Replacements in a minibinder against a PAAR domain

The target is a PAAR domain-containing protein from Pseudomonas carnis, possibly a single domain of it.

Target sequence: MPAVVLIGHDHDCPMCGPTTINSGTRNVIVNGRAVALVGDTLGCGAVITSGSPSMTVNGKAVARVGDTSNHEGVLENGDASWLIN

Its site consists of loops: M1 and V4, T25 to V30, S52, S54 to N58, and S81 to N85. The 94-residue minibinder meets them with helices 1, 3 and 4.

Starting binder: SSMSEEELLAFLRDFAKQNLGDEPKAQEVVLEKYRKLVKAFLENPDEAAVNAVAQELGAEAAAELEGEVSEETKETARDTVQAGVLVLFSKGMA

In silico complex, binder last:
Amino acid sequence: MPAVVLIGHDHDCPMCGPTTINSGTRNVIVNGRAVALVGDTLGCGAVITSGSPSMTVNGKAVARVGDTSNHEGVLENGDASWLIN
Amino acid sequence: SSMSEEELLAFLRDFAKQNLGDEPKAQEVVLEKYRKLVKAFLENPDEAAVNAVAQELGAEAAAELEGEVSEETKETARDTVQAGVLVLFSKGMA
């Protein structure tokens, strides 16, 4: 089960270089940080495009390590204490 | 071995406190839904099935809080119930 991705996690965007997860749902806080969903953004302006097929929040899939961005990125970092398929 | 109902509820209680903060009515409603969610998880630890139950329980929590708390708190409570699945599969299966 891959780790969930939280606001502030580092990402190396193929198009933009080093950036971080910029937004997440204020309604789901893990370790004091918002969980990112499909549709959330990175600091470079990329948008998360894939997520959990089983878990949604407010109709949007929860993002995990291995999920994709619209800048051809793959999210590398998450919170290993919090896992979902 | 898997955690007991009481151990899982302790994690869920902490999760609700973190997400709802100082909202005692909303916390009370969410914890009631979590008791049902834990029983569903222990009976059938299938992500799709438990997530479906969590979505129904989240809607129930929101309905019970309608007019009792702000709209923001109501929607946070709904999402907090739904996100309990994350706690159960992260702590209950590991």

All structures and binding effects here come from prediction, not from laboratory tests. Each mutant is compared with the parent sequence, the best design so far, and its replacements are kept only if it does better.

1. Problem: The binder's Q55, on helix 3, hydrogen-bonds to target T56. Is predicted binding impaired by Q to K at position 55? Solution: Not at all; it is enhanced, and K55 joins the parent sequence. The lysine makes no steady target contact, so the contacts leave the gain unexplained.

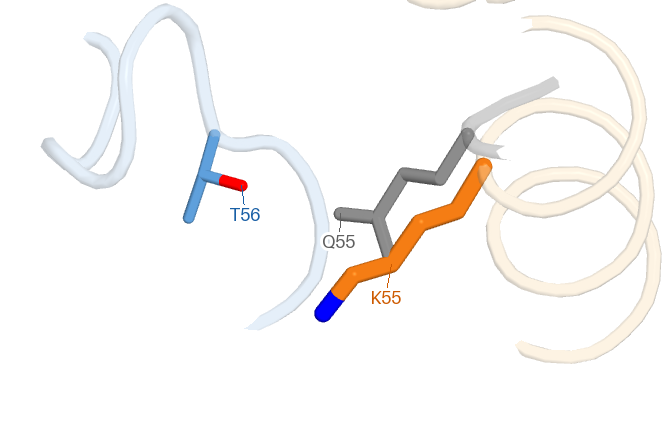
Q to K at binder position 55 beside target T56, with the old side chain gray, the new one orange and the target blue. The close-ups each come from a single predicted structure, whose polar contacts are dashed; the text counts only contacts that most of the models share.

2. Problem: The binder's F89, on helix 4, grazes target M1 and L83. Evaluate F to R at position 89: better binder, worse or equivalent? Solution: A worse binder, by prediction. Arginine rests against M1, but binder K91 loses its packing on target W82. A charge may suit this nonpolar edge poorly.

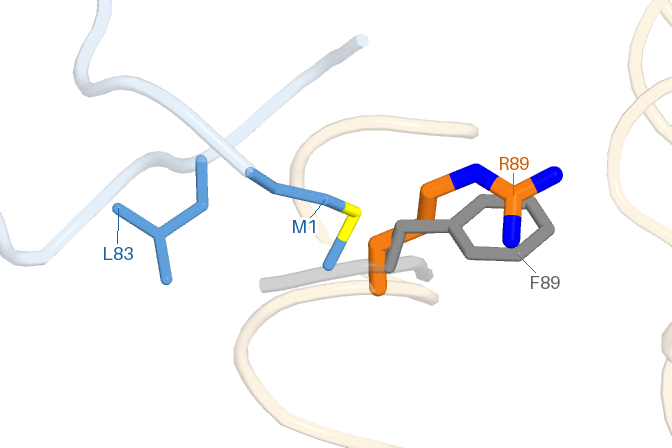
F to R at position 89, with target M1 and L83.

3. Problem: The binder's N51 (helix 3) lies against target S54 and M55, and its A83 (helix 4) against V28. Is N to W at position 51, with A to W at position 83, worth ordering? Solution: No; predicted binding drops sharply, and the binder cannot be placed reliably. Either large ring could crowd the interface.

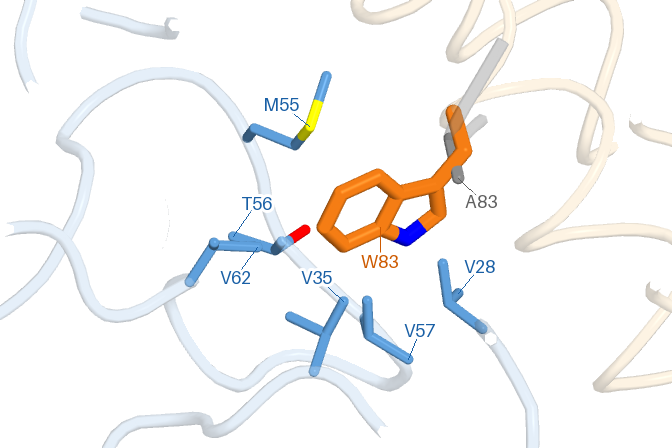
A to W at position 83, with target residues including V28, M55 and V57.

4. Problem: The binder's F15 (helix 1) brushes target V28, I29, V30 and W82, while its E47 (helix 3) packs against I84 and hydrogen-bonds to N85. Do F to L at position 15 and E to Y at position 47 leave affinity intact? Solution: No, predicted affinity drops. Tyrosine adds contacts with target M1 and S54, but leucine grazes only I29, and binder N19 and N51 lose packing. Either replacement may disturb the fit nearby.

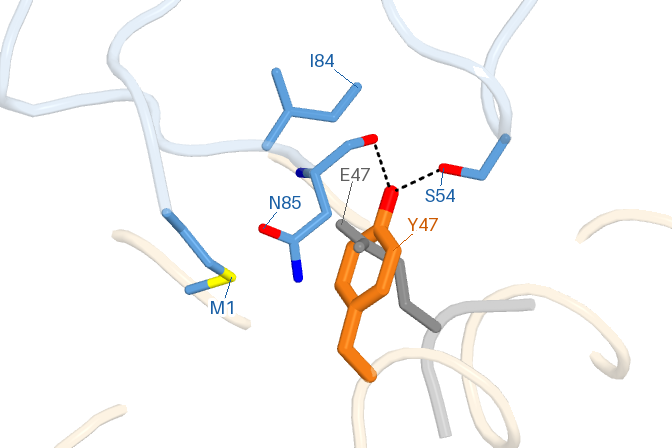
E to Y at position 47, with target M1, S54, I84 and N85.

5. Problem: On helix 4, the binder's V87 and S90 both press on target W82, and S90 hydrogen-bonds to the L83 backbone. Do V to A at position 87 and S to D at position 90 improve recognition? Solution: No, modelled recognition is far worse, with no dependable pose. Alanine may cover too little of the tryptophan, or aspartate may fail because it cannot donate a hydrogen bond as serine can.

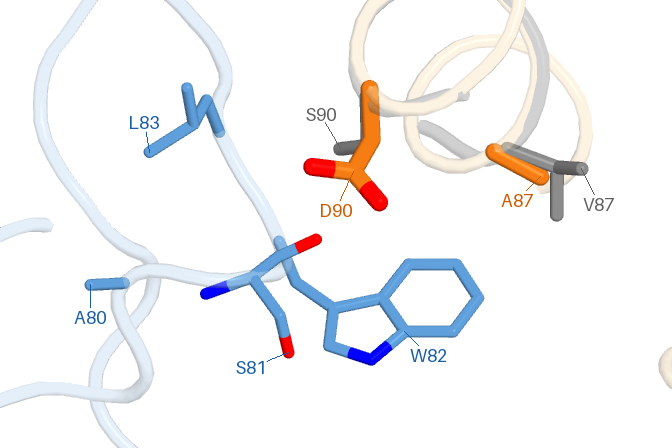
Replacements at positions 87 and 90, laid onto the parent's pose near target S81, W82 and L83.

6. Problem: The binder's N19 (helix 1) touches target V28 and I29 and hydrogen-bonds to the I29 backbone; its N51 touches S54 and M55. Is binding impaired by N to L at position 19 with N to E at position 51? Solution: Yes, severely in the prediction, which finds no convincing complex. Leucine's side chain cannot hydrogen-bond, and glutamate brings a charge near methionine; either could be responsible.

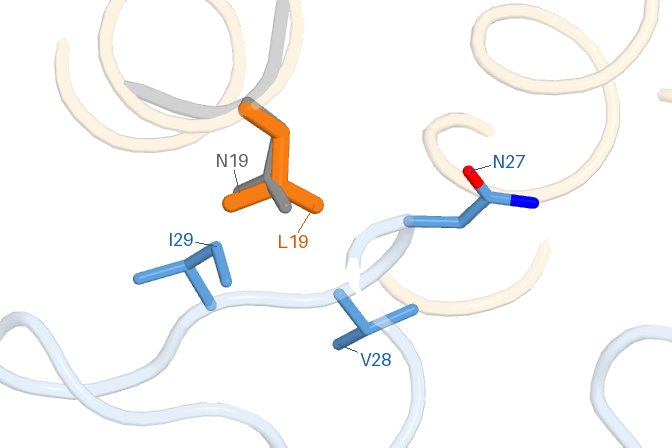
N to L at position 19, laid onto the parent's pose near target N27, V28 and I29.

7. Problem: The binder's S90 sits against target W82 and bonds to the L83 backbone. Evaluate S to L at position 90 alone: better, worse or equivalent? Solution: A far worse predicted binder, with no reliable placement. Both leucine and the earlier aspartate are larger than serine and lack its hydroxyl, suggesting a tight spot that needs a small hydrogen-bonding group.

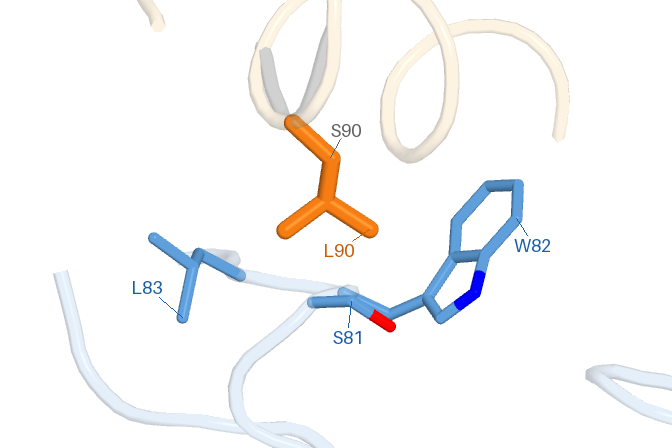
S to L at position 90, laid onto the parent's pose near target S81, W82 and L83.

8. Problem: On helix 4, the binder's T80 skims target N27, and its Q82 skims M55, T56 and V57. Is T to V at position 80, with Q to S at position 82, worth ordering? Solution: Yes; predicted binding improves, and both are kept. The new residues remain peripheral, but binder K55 gains a hydrogen bond to target T56. The smaller serine may make room for it, though neither replacement is tested alone.

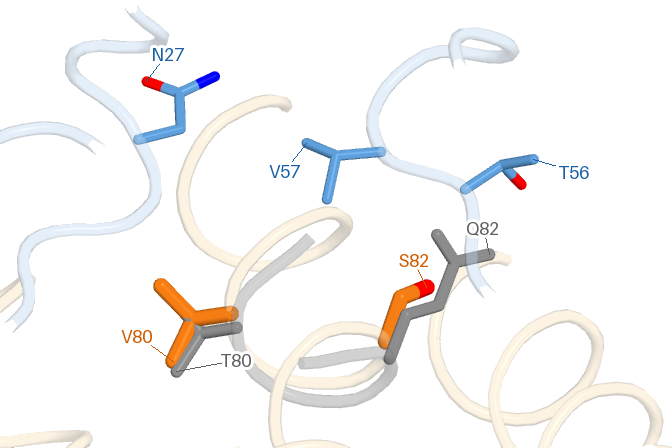
Replacements at positions 80 and 82, with target N27, T56 and V57.

9. Problem: The binder's L86, on helix 4, nestles against target V4, M55 and W82. Does L to A at position 86 leave affinity intact? Solution: No, computed affinity falls steeply, and the pose becomes uncertain. Alanine is probably too short to fill this hydrophobic hollow.

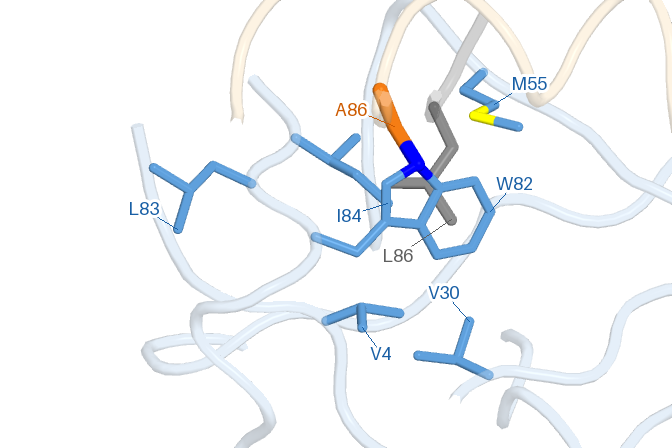
L to A at position 86, with target residues including V4, M55 and W82.

10. Problem: On helix 4, the binder's E75 grazes target N27, and its A83 rests on V28. Do E to Y at position 75 and A to N at position 83 improve recognition? Solution: No, predicted recognition worsens. Tyrosine finds no steady partner, and asparagine still meets V28. Helix 1 gains contacts while binder E47 loses packing on target I84 and N85, so the larger residue at 83 may tilt the binder.

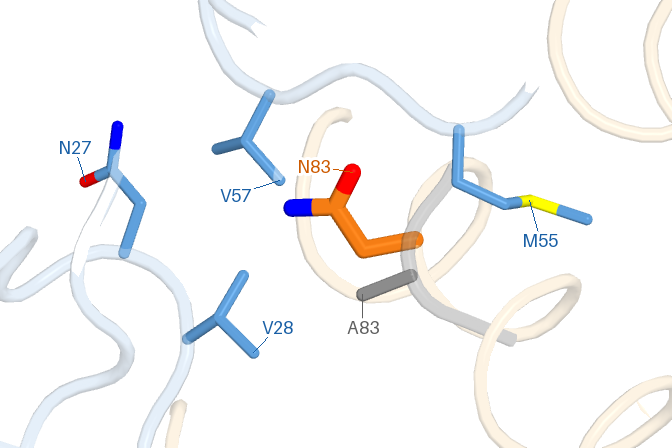
A to N at position 83, with target N27, V28, M55 and V57.

11. Problem: The binder's F15 lightly touches target V28, I29 and V30, and its A83 packs against V28. Is binding impaired by F to E at position 15 with A to V at position 83? Solution: Yes, predicted binding is impaired. Valine keeps the V28 contact, but binder E47 and K55 lose hydrogen bonds, and E72 loses its salt bridge to target R26. Extra bulk at 83, or a charge beside nonpolar I29 and V30, may shift the helices.

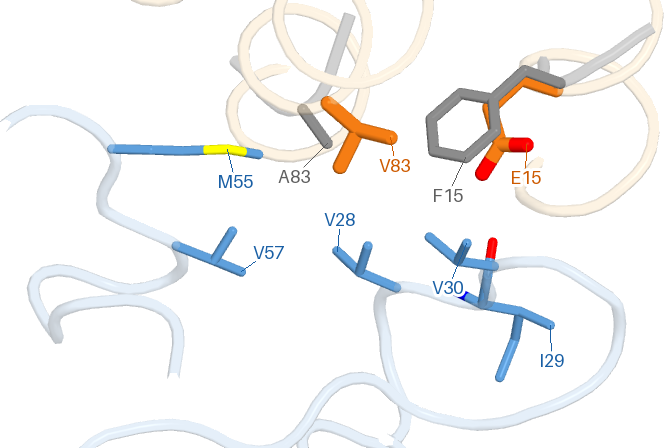
Replacements at positions 15 and 83, with target residues including V28, I29 and V30.

12. Problem: The binder's E47 hydrogen-bonds to target S54 and the N85 backbone, and lies against I84. Evaluate E to Q at position 47: better, worse or equivalent? Solution: A better predicted binder, so Q47 is kept. It preserves those bonds and adds one to target S52, although binder K55 lets go of T56. Unlike bulky tyrosine, glutamine keeps glutamate's shape, and its neutral amide may suit the target chain's acidic end at N85.

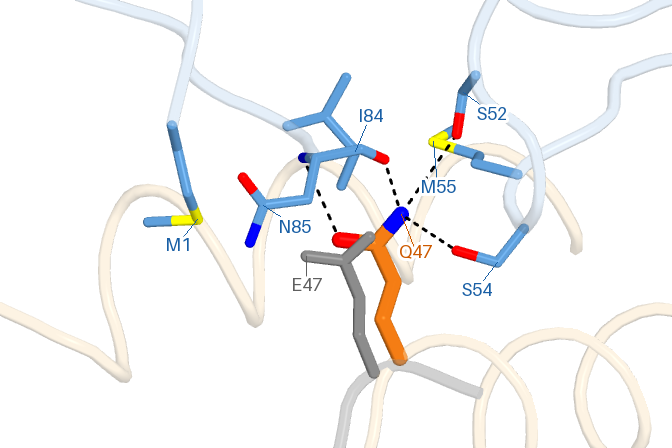
E to Q at position 47, with target residues including S52, S54, I84 and N85.

13. Problem: The binder's F11 (helix 1) and K36 (helix 2) have no steady target contact. Is F to L at position 11, with K to E at position 36, worth ordering? Solution: No; predicted binding drops. Neither new residue reaches the target, yet binder Q47 loses its bond to target S52. Any effect is presumably indirect.

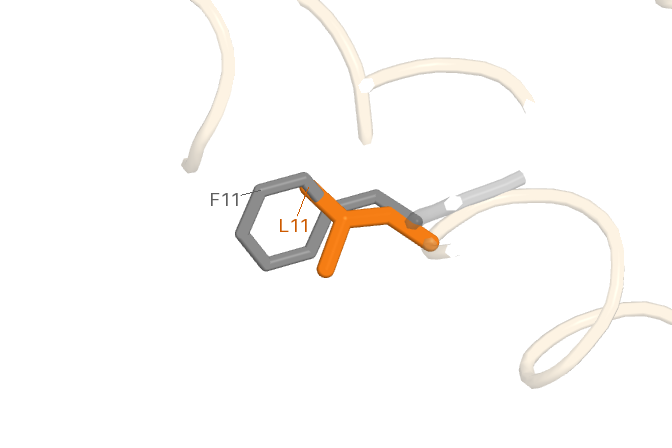
F to L at position 11, with no target residue near enough to draw.

14. Problem: On helix 4, the binder's D79 hydrogen-bonds to target N27 and touches V57, while its L86 meets V4, M55 and W82. Do D to E at position 79 and L to F at position 86 leave affinity intact? Solution: No, predicted affinity plunges, leaving no trustworthy pose. Glutamate may overshoot N27, or phenylalanine may overfill the hollow that alanine seemed to underfill.

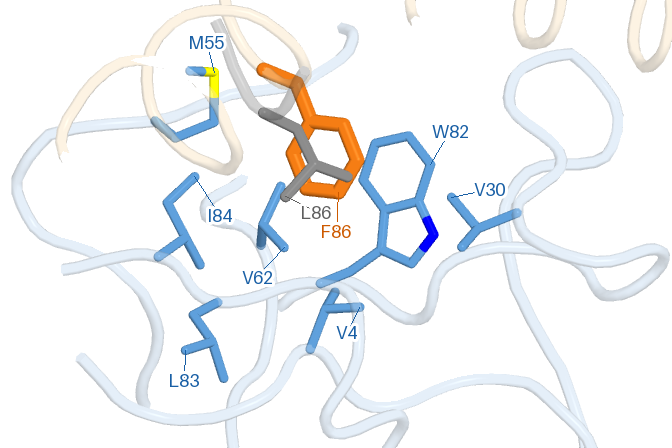
L to F at position 86, with target residues including V4, M55, W82 and I84.

15. Problem: Neither the binder's F11 nor its G58 (helix 3) steadily touches the target. Do F to L at position 11 and G to A at position 58 improve recognition? Solution: Yes, modelled recognition improves greatly, and both are kept. They stay off the interface, but binder R78 now meets target N58, and binder L86 reaches I84. Alanine favors helices more than glycine does and may steady the fold. L11 also appears in losing mutant 13, which hints at A58 without isolating it.

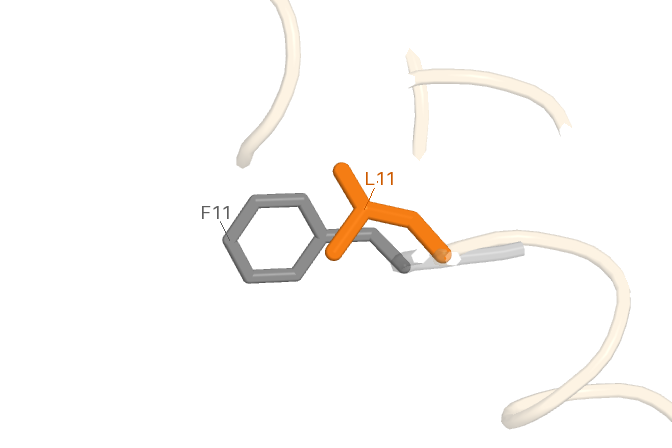
F to L at position 11, with the target too distant to draw.

16. Problem: The binder's R78, on helix 4, lies against target N58. Is binding impaired by R to L at position 78? Solution: Yes, heavily in the prediction. Leucine makes no steady target contact, and packing is lost between binder E72 and target R26, and binder L86 and target I84. Arginine's reach and polarity probably help seat the helix.

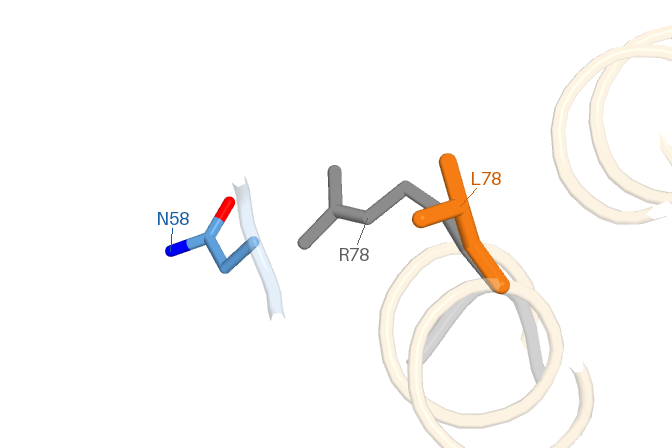
R to L at position 78, with target N58.

17. Problem: On helix 4, the binder's V85 rests on target M55, and its F89 grazes M1, L83 and I84. Evaluate V to Q at position 85 with F to L at position 89: better, worse or equivalent? Solution: A much worse predicted binder. Glutamine meets target I84 instead of M55, leucine meets M1, and binder R78 leaves target N58. Losing either the nonpolar cover on M55 or the aromatic ring may unsettle the helix.

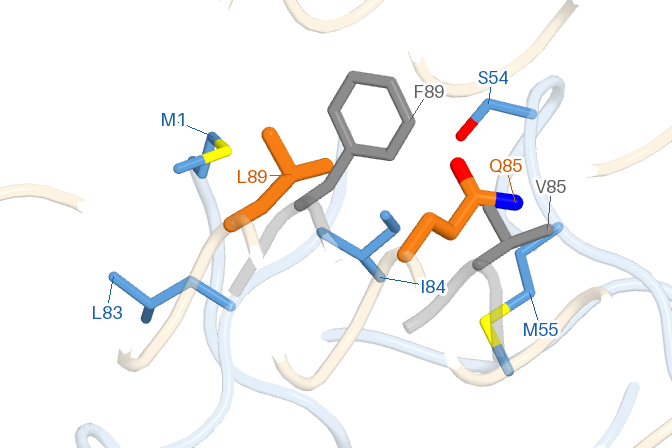
Replacements at positions 85 and 89, with target residues including M1, M55 and I84.

The best design is mutant 15, which carries L11, Q47, K55, A58, V80 and S82. It has a confident modelled interface and is predicted to bind far better than the start.

Final binder: SSMSEEELLALLRDFAKQNLGDEPKAQEVVLEKYRKLVKAFLENPDQAAVNAVAKELAAEAAAELEGEVSEETKETARDVVSAGVLVLFSKGMA

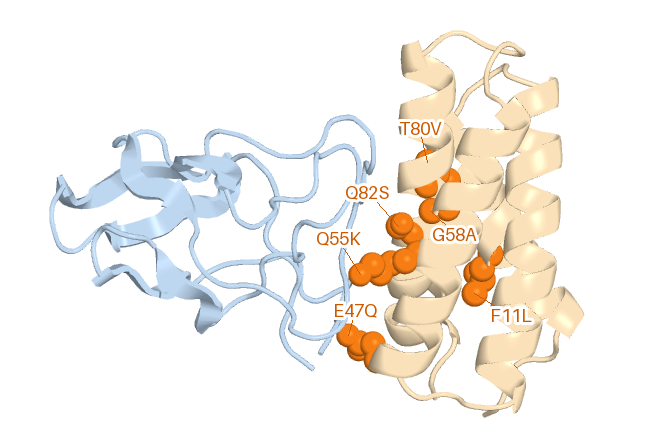
The final complex, with the target pale blue, the binder pale orange and side chains that differ from the start as orange spheres.

The predictions favor a binder whose helix 4 carries most of the interface with closely fitted side chains. They favor leucine at 86 against target M55, W82 and I84, flanked by valines at 85 and 87. Position 83 seems to need a small residue against target V28, although its larger replacements all come paired with others. Position 90 suits a small hydroxyl that bonds to the target's L83 backbone.

Around this core, the favored design is polar: binder N19 and N51 bond to the target's backbone, T76 and D79 to N27, and K91 to the S81 backbone, while E72 pairs with R26 and R78 reaches N58. Neutral glutamine is preferred at 47, beside target S54 and N85. Away from the interface, L11 and A58 are favored together.

The predictions argue against enlarging binder positions 83 or 90, resizing 86, shortening 78 to leucine, and giving up the phenylalanines at 15 and 89, even though those rings only brush the target.